Client: The target is a carrier domain-containing protein from Myxococcota, possibly just one domain of it: MALPTLTKESLIEQLEVHARDDLGDIDEDTELFSSGLIDSFAMVELLVFLERHTGTKLGPEDIDLDNLDTIGRILKFVDSRKRR

The starting binder is a nanobody, numbered sequentially along its chain: QVQLQESGGGLVQAGGSLRLSCTTSGFTSGDLIMSWFRQAPGEEREFVGEIIIFGGSTRYADSVKGRFTISRDNAKNTFYLQMNSLKTEDTAVYYCARLSLESGGLYGLSAYDPWGQGTQVTVSS

Co-folded model of the target and the binder:
């Protein structure tokens, strides 16, 4: 089964729900966690969402700010996990 | 059962240093964040800082930034809180606590599970 394609817009919508706040005018390179724009609870929700979206478990090696701290990195990471 | 155990607390003079340890009985792939909190008598638990378990990135409360450092020793399943330039207002019971993927949908202090038992830090003037 094909999962819906994750887009910048749909990811921002998810992040704003998780953060319970408007994230403002962000782009694909805006740092999310390291800047404090999203908190640890929003990060947990993001990771839960990503496991559901990819159909895969995320291991310690996968859960890394190099993969997850910007919209661009998240989208690239999701694409690399081959949706199932 | 996953368990957390703090150690390293004690009495230290203001301006001194102390290193706390938090040892876990193990990790799963769902373990995301290890956080340090502290609680002085009659006050609410206060966030001190945290480490993202997998990447090692850290964040700190403004009151401790520049003085406290969190690190991890993967070989020992142990996290450390290095406290430098201690002040009397740092006197508290210090706790470590975990956020995991099972914490989804929860917010605030109730999202952390498990908590350690706490270790007392007393800073004398």

Where do they meet?

Consultant: Mainly around the target helix bearing Ser40, Phe41, Met43, Val44 and Leu47, and its neighbouring loops. The binder's CDR1 and CDR2 cover target Ser40 and reach Pro60, Ile63 and Leu65, while CDR3 surrounds target Phe41. All structures and binding effects here are predictions, not measurements.

Client: With p.Gly55Tyr, does the binder hold on any differently?

Consultant: Yes, its predicted hold is far weaker. Gly55 in CDR2 only grazes target Ile63, and with tyrosine no reliable binding pose emerges. The ring may be too bulky here.

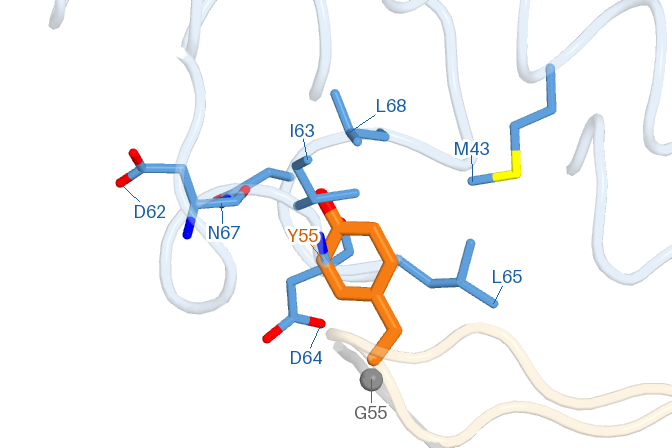
p.Gly55Tyr overlaid on the earlier pose near target Ile63 and Leu65, with the old residue gray, the new orange and the target's blue. Here and below, any dashes link polar atoms that lie close in one sampled model; the description keeps to bonds found in a majority of the models.

Client: Tell me if p.Ile33Ser compromises binding.

Consultant: Yes, predicted binding suffers. Ile33 in CDR1 rests against target Ser40, which serine hardly reaches. Contacts form elsewhere, but binder Ile52 and Phe54 lose packing, so a nonpolar residue here may support CDR2.

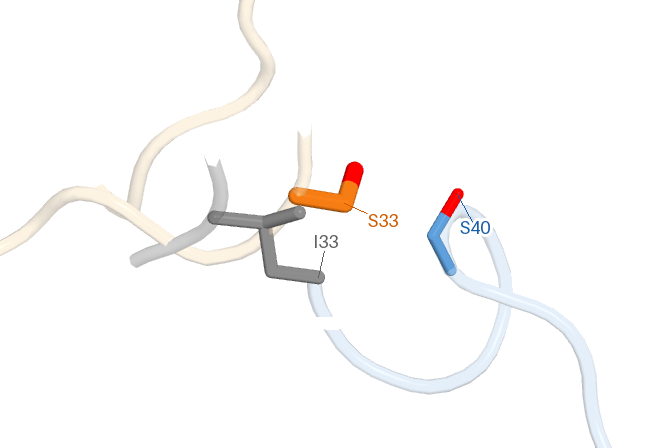
p.Ile33Ser beside target Ser40.

Client: Is p.Ile33Val + p.Gly55Leu + p.Tyr107Arg a downgrade from the starting design?

Consultant: No, it is a predicted upgrade and becomes the running best. Binder Val33 loosens the contact with target Ser40, but Leu55 gains packing against target Phe33, Ser34 and Leu65. In CDR3, Arg107 keeps tyrosine's contacts with target Arg20 and Phe41, adding a salt bridge to Asp39 and a hydrogen bond to the His18 backbone, despite Arg20's like charge. No single change can take the credit.

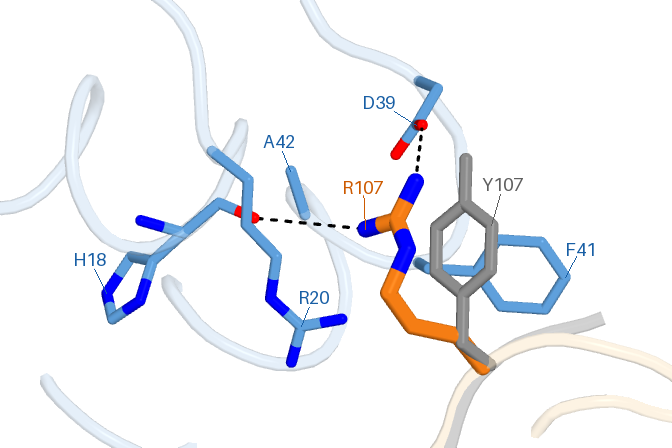
p.Tyr107Arg among target His18, Arg20, Asp39 and Phe41.

Client: Does p.Leu32Met + p.Leu101Tyr + p.Gly108Val alter the hold?

Consultant: Yes, the modelled hold weakens. Binder Met32 trades target Val44 for Met43, Tyr101 adds hydrogen bonds to target Glu51 and the Leu47 backbone, and Val108 loses glycine's light touch on target Phe41. Binder Ala111 also leaves that ring, and Arg59 loses its bond to target Ile38, perhaps outweighing the gains.

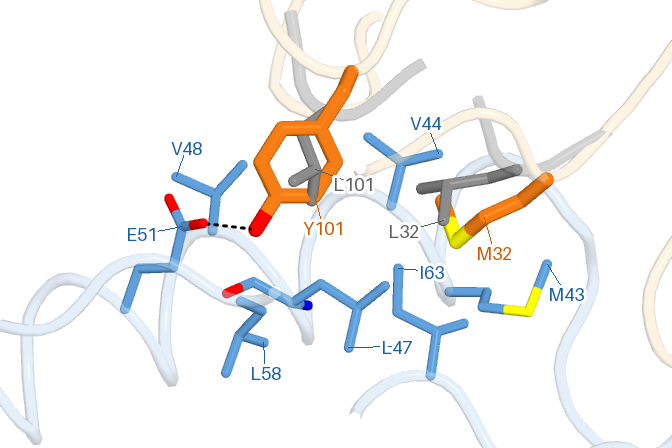
p.Leu101Tyr + p.Leu32Met near target Met43, Leu47 and Glu51.

Client: Does p.Ile52Thr + p.Leu55Phe compromise binding?

Consultant: Yes, severely in the prediction, with no dependable pose. Binder Ile52 lies against target Met43, and Leu55 against target Phe33 and Leu65. Threonine offers less nonpolar surface, and phenylalanine may crowd position 55 as tyrosine might; either could be responsible.

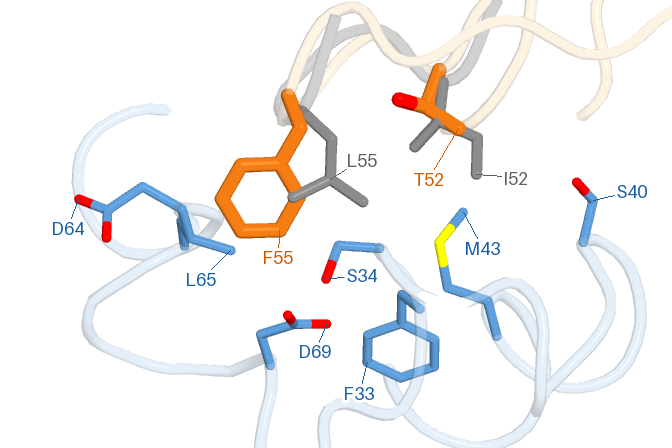
p.Leu55Phe + p.Ile52Thr overlaid on the earlier pose near target Phe33, Met43 and Leu65.

Client: Should p.Ser29Ile count as a downgrade?

Consultant: Yes, a computed downgrade. This CDR1 position moves from target Pro60 to Leu47 and Glu51, while binder Leu32 loses target Val44 and binder Arg59 its bond to target Ile38. The new packing seems to displace useful contacts.

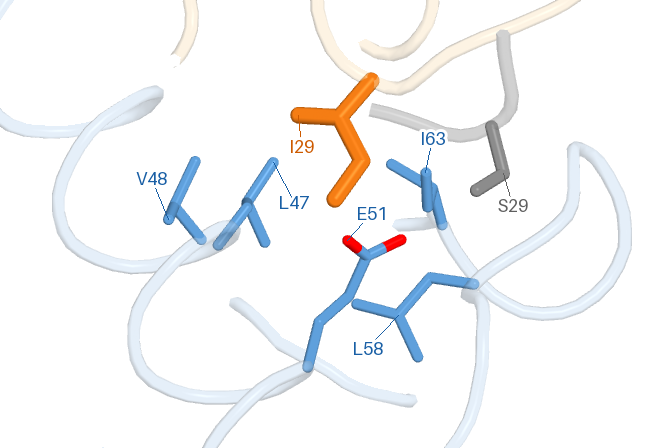
p.Ser29Ile near target Leu47 and Glu51, with the old binder overlaid on the new pose.

Client: If we swap in p.Gly104Lys + p.Gly105His + p.Tyr112Ile, is the grip different?

Consultant: Yes, it is predicted to be far weaker, and the mutant cannot be placed reliably. The two CDR3 glycines skim target Glu45, and binder Tyr112 leans on target Phe41. Crowding or lost aromatic packing could explain it.

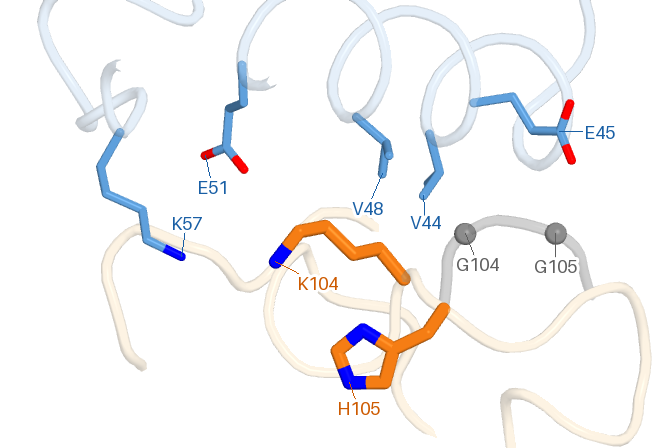
p.Gly104Lys + p.Gly105His with target Val44, Glu45 and Val48.

Client: Tell me whether p.Phe54Arg + p.Ser103Asp harms binding.

Consultant: Yes, expected binding drops sharply, leaving no trustworthy pose. Binder Phe54 contacts target Met43, Ile63 and Asp64, while Ser103 brushes target Val44. These largely nonpolar surroundings may accommodate charges poorly.

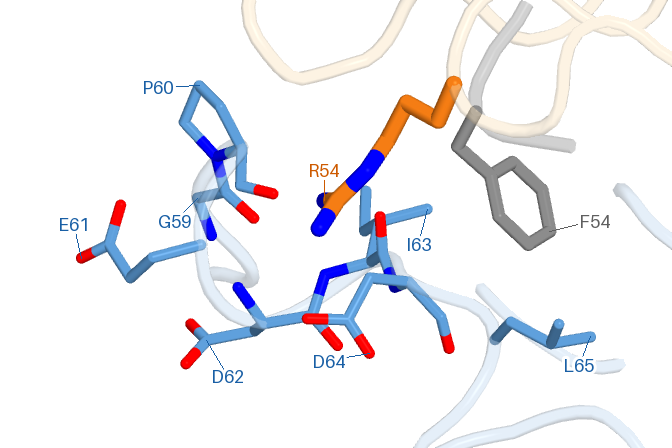
p.Phe54Arg overlaid on the earlier pose near target Pro60, Ile63 and Asp64.

Client: Is p.Arg59Gly + p.Arg107Gln + p.Tyr112Met a step down?

Consultant: Yes, a large predicted one. Binder Gly59 loses arginine's hydrogen bond to the target Ile38 backbone. Gln107 gives up target Asp39, His18, Arg20 and Phe41 for a faint touch on Glu45, and Met112 loses target Phe41. Three likely anchors go together, so their separate costs are unknown.

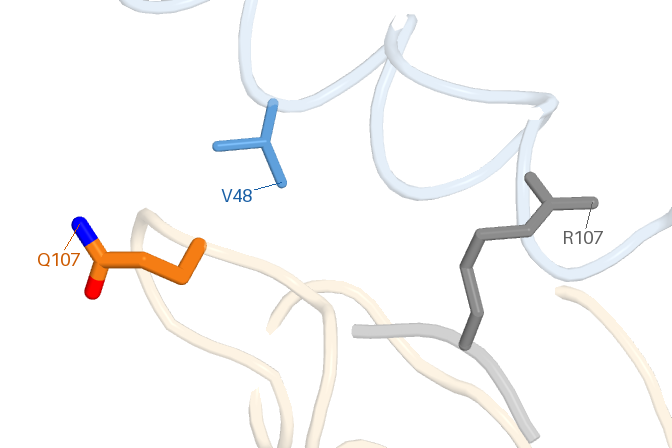
p.Arg107Gln with target Val48, the old binder overlaid on the new pose.

Client: Does the binder hold differently with p.Ile52Arg + p.Leu106Phe?

Consultant: Yes, far less well as modelled, with no convincing pose. Arginine puts a long, charged side chain where binder Ile52 meets target Met43, a plausible mismatch. Binder Leu106 only skims target Phe41, but enlarging it may also contribute.

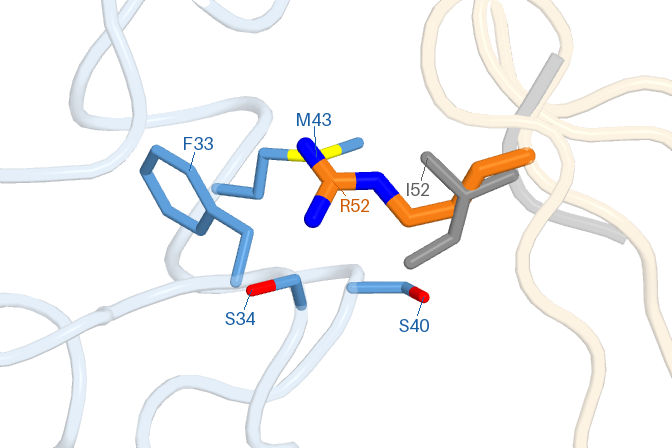
p.Ile52Arg overlaid on the earlier pose near target Phe33, Ser40 and Met43.

Client: Tell me if p.Gly30Asp + p.Ile52Phe compromises binding.

Consultant: It doesn't; predicted binding strengthens, and both changes join the running best. Binder Gly30 has no steady partner, whereas Asp30 forms a salt bridge with target Lys57. Binder position 52 shifts from target Met43 to Phe33 and Ser40, offering a broader face while staying nonpolar. Either change, or both, may help.

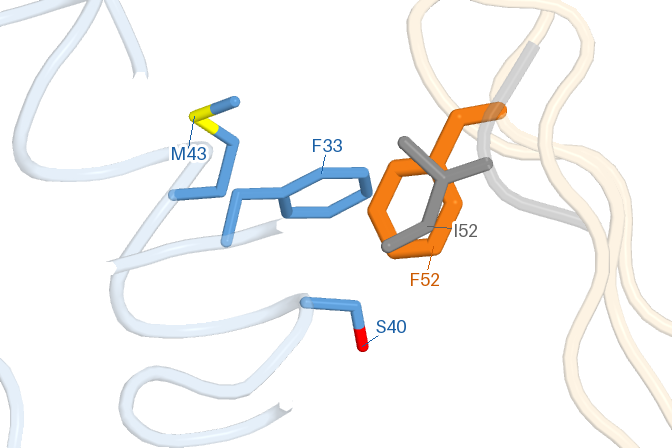
p.Ile52Phe among target Phe33, Ser40 and Met43.

Client: Would p.Arg59Ile + p.Arg107Gly be a downgrade?

Consultant: Yes, a steep one by prediction. Binder Ile59 cannot replace arginine's hydrogen bonds to the target backbone at Phe33 and Ile38. Gly107 loses every steady contact, including the bridge to target Asp39. Again, at least one of these arginines appears important.

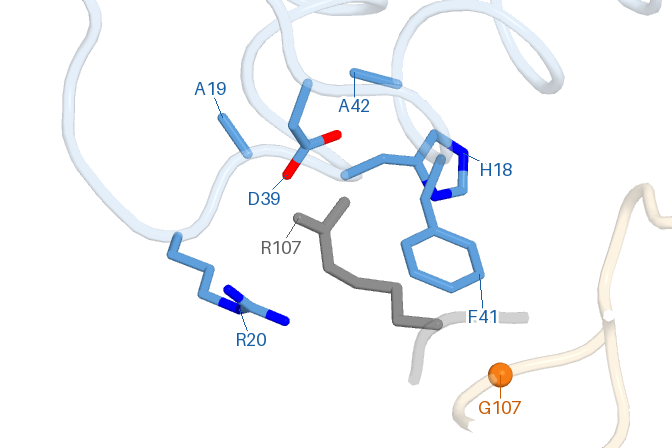
p.Arg107Gly near target His18, Arg20, Asp39 and Phe41.

Client: If we swap in p.Leu101Lys, does the hold change?

Consultant: Yes, the binder is predicted to hold on better, making this the running best. Leu101 in CDR3 touches target Leu47 and Val48. Lysine keeps Val48 and adds a salt bridge to target Glu51 and a hydrogen bond to the Leu58 backbone. Its hydrocarbon stem and charged tip seem to suit this border between nonpolar and polar surface, even with target Lys57 nearby.

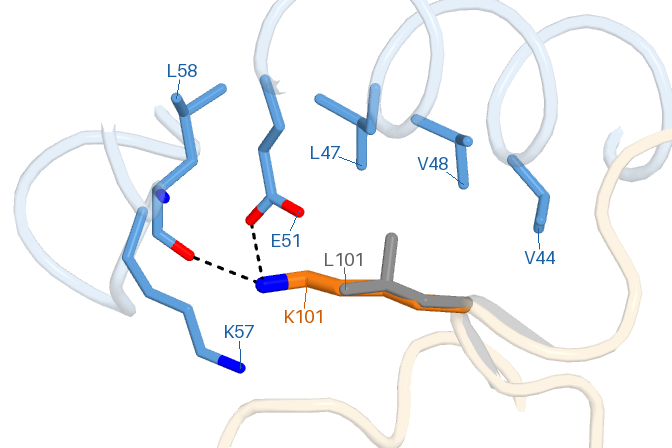
p.Leu101Lys among target Val48, Glu51, Lys57 and Leu58.

Client: Does p.Phe52Ile + p.Phe54Tyr + p.Lys101Leu impair binding?

Consultant: Yes, computed binding is much weaker. Binder Ile52 keeps target Met43 but loses Ser40, and Leu101 forfeits the bonds to target Glu51 and Leu58. Tyr54 retains phenylalanine's contacts with target Pro60 and Ile63, so the hydroxyl's effect is unclear.

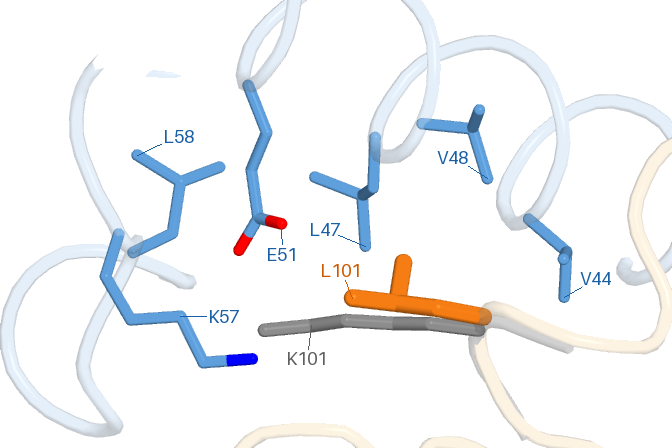
p.Lys101Leu near target Leu47, Val48 and Glu51.

Client: Is p.Gly104Ala a downgrade from the running best?

Consultant: No, it is essentially a lateral move in the prediction, and is not kept. Binder Gly104 grazes target Val44; alanine sits against target Glu45 and Val48, and the binder's Gly105 backbone bonds to that glutamate. A methyl group apparently fits, but extra contacts need not bring a gain.

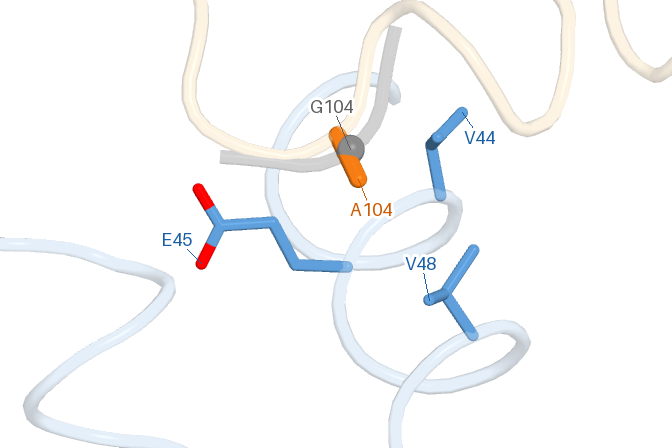
p.Gly104Ala beside target Val44, Glu45 and Val48.

Client: Does p.Phe52Ile alone affect the grip?

Consultant: Yes, the predicted grip weakens. In the running best, Phe52 spans target Ser40 and Met43. Isoleucine reaches only Met43, and binder Val33 also loses target Ser40. This isolates a benefit of the ring, probably from filling the space better.

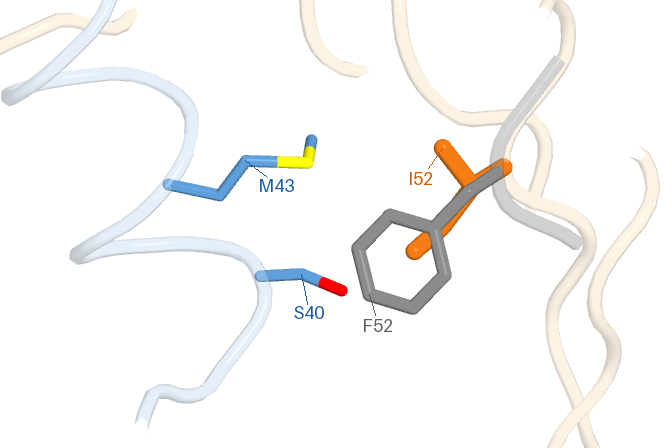
p.Phe52Ile beside target Ser40 and Met43.

Client: Tell me if p.Phe54Asn + p.Lys101Trp compromises binding.

Consultant: Yes, modelled binding is heavily compromised. Binder Asn54 still meets target Pro60 and Ile63, but Trp101 replaces lysine's polar bonds with packing alone. Despite new contacts elsewhere, binder Arg59 loses its bonds to target Phe33 and Ile38, and Gly105 its bond to target Arg20.

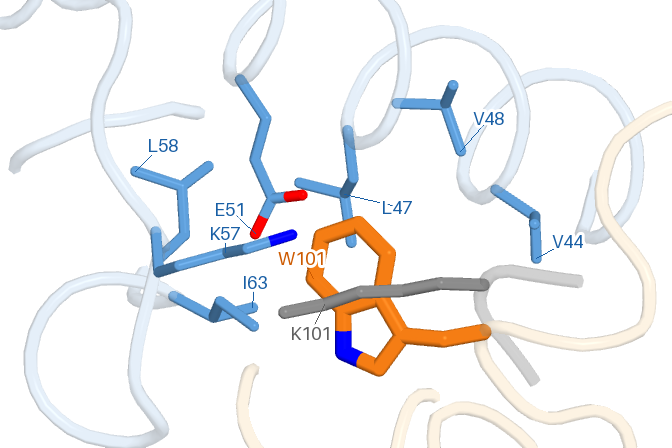
p.Lys101Trp near target Leu47, Val48, Glu51 and Leu58.

Client: Should p.Lys101Trp by itself be considered a downgrade?

Consultant: Yes, a predicted downgrade, though milder than the pair. Tryptophan covers target Leu47, Val48, Glu51 and Leu58, which apparently cannot repay the lost salt bridge and hydrogen bond. The comparison suggests that binder Asn54 adds its own cost in the previous mutant.

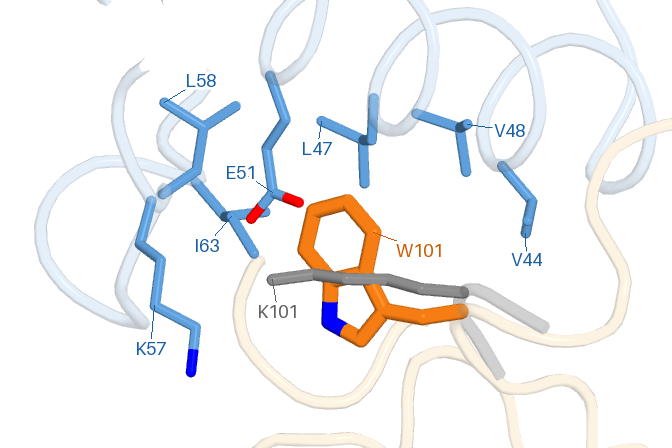
p.Lys101Trp with target Leu47, Glu51, Lys57 and Leu58.

Client: With p.Val33Ile + p.Phe54Asn, is the hold any different?

Consultant: Yes, it is expected to be far weaker. Binder Ile33 touches target Ser40 as valine does, but binder Phe52 and Leu99 lose that serine. Asn54 keeps target Pro60 and loses Ile63. Crowding at position 33 and the missing ring could both matter.

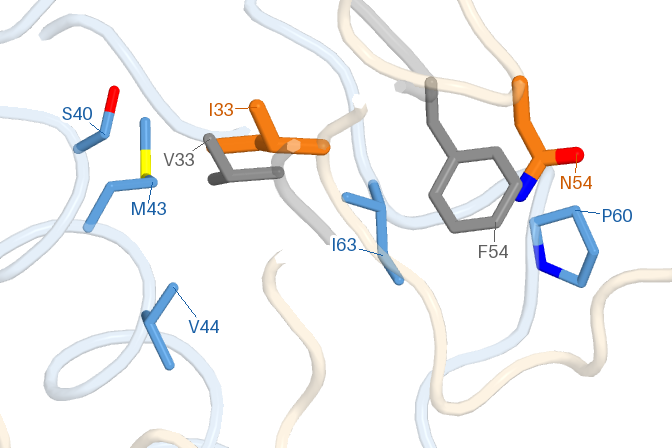
p.Phe54Asn + p.Val33Ile near target Ser40, Pro60 and Ile63.

Client: Which design is best overall?

Consultant: The one carrying p.Gly30Asp + p.Ile33Val + p.Ile52Phe + p.Gly55Leu + p.Leu101Lys + p.Tyr107Arg. It is predicted to bind far better than the start, with a confidently modelled interface. Its sequence is: QVQLQESGGGLVQAGGSLRLSCTTSGFTSDDLVMSWFRQAPGEEREFVGEIFIFLGSTRYADSVKGRFTISRDNAKNTFYLQMNSLKTEDTAVYYCARLSKESGGLRGLSAYDPWGQGTQVTVSS

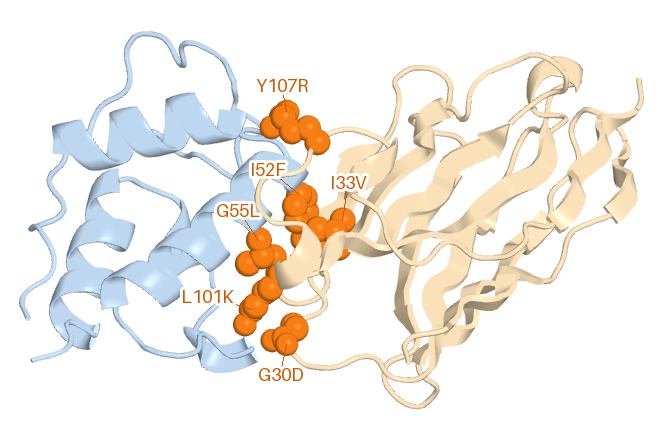
The whole final complex, target pale blue and binder pale orange, with side chains that differ from the start as orange spheres.

Client: What does this target want from a binder?

Consultant: The predictions favor a nonpolar centre ringed by well-matched polar contacts. Centrally, they favor binder Phe52 over target Ser40 and Met43, Phe54 against target Pro60 and Ile63, and Leu55 along the target's Ile63 to Leu65 stretch. Binder Leu32 and Val33 line the helix, while Leu99, Ala111 and Tyr112 surround target Phe41.

Around the edge, they favor binder Lys101 paired with target Glu51, Arg107 with target Asp39, Asp30 with target Lys57, and Arg59 bonded to the target backbone. Single changes support Phe52 and Lys101 most directly; the rest rely largely on combined mutants or contacts.

They disfavor removing both arginines, trading Lys101 for hydrophobic bulk, and placing isoleucine at binder position 29, serine at 33 or an aromatic ring at 55. Less certainly, they also disfavor polar or charged replacements at 52 and 54, and large side chains at 104 and 105.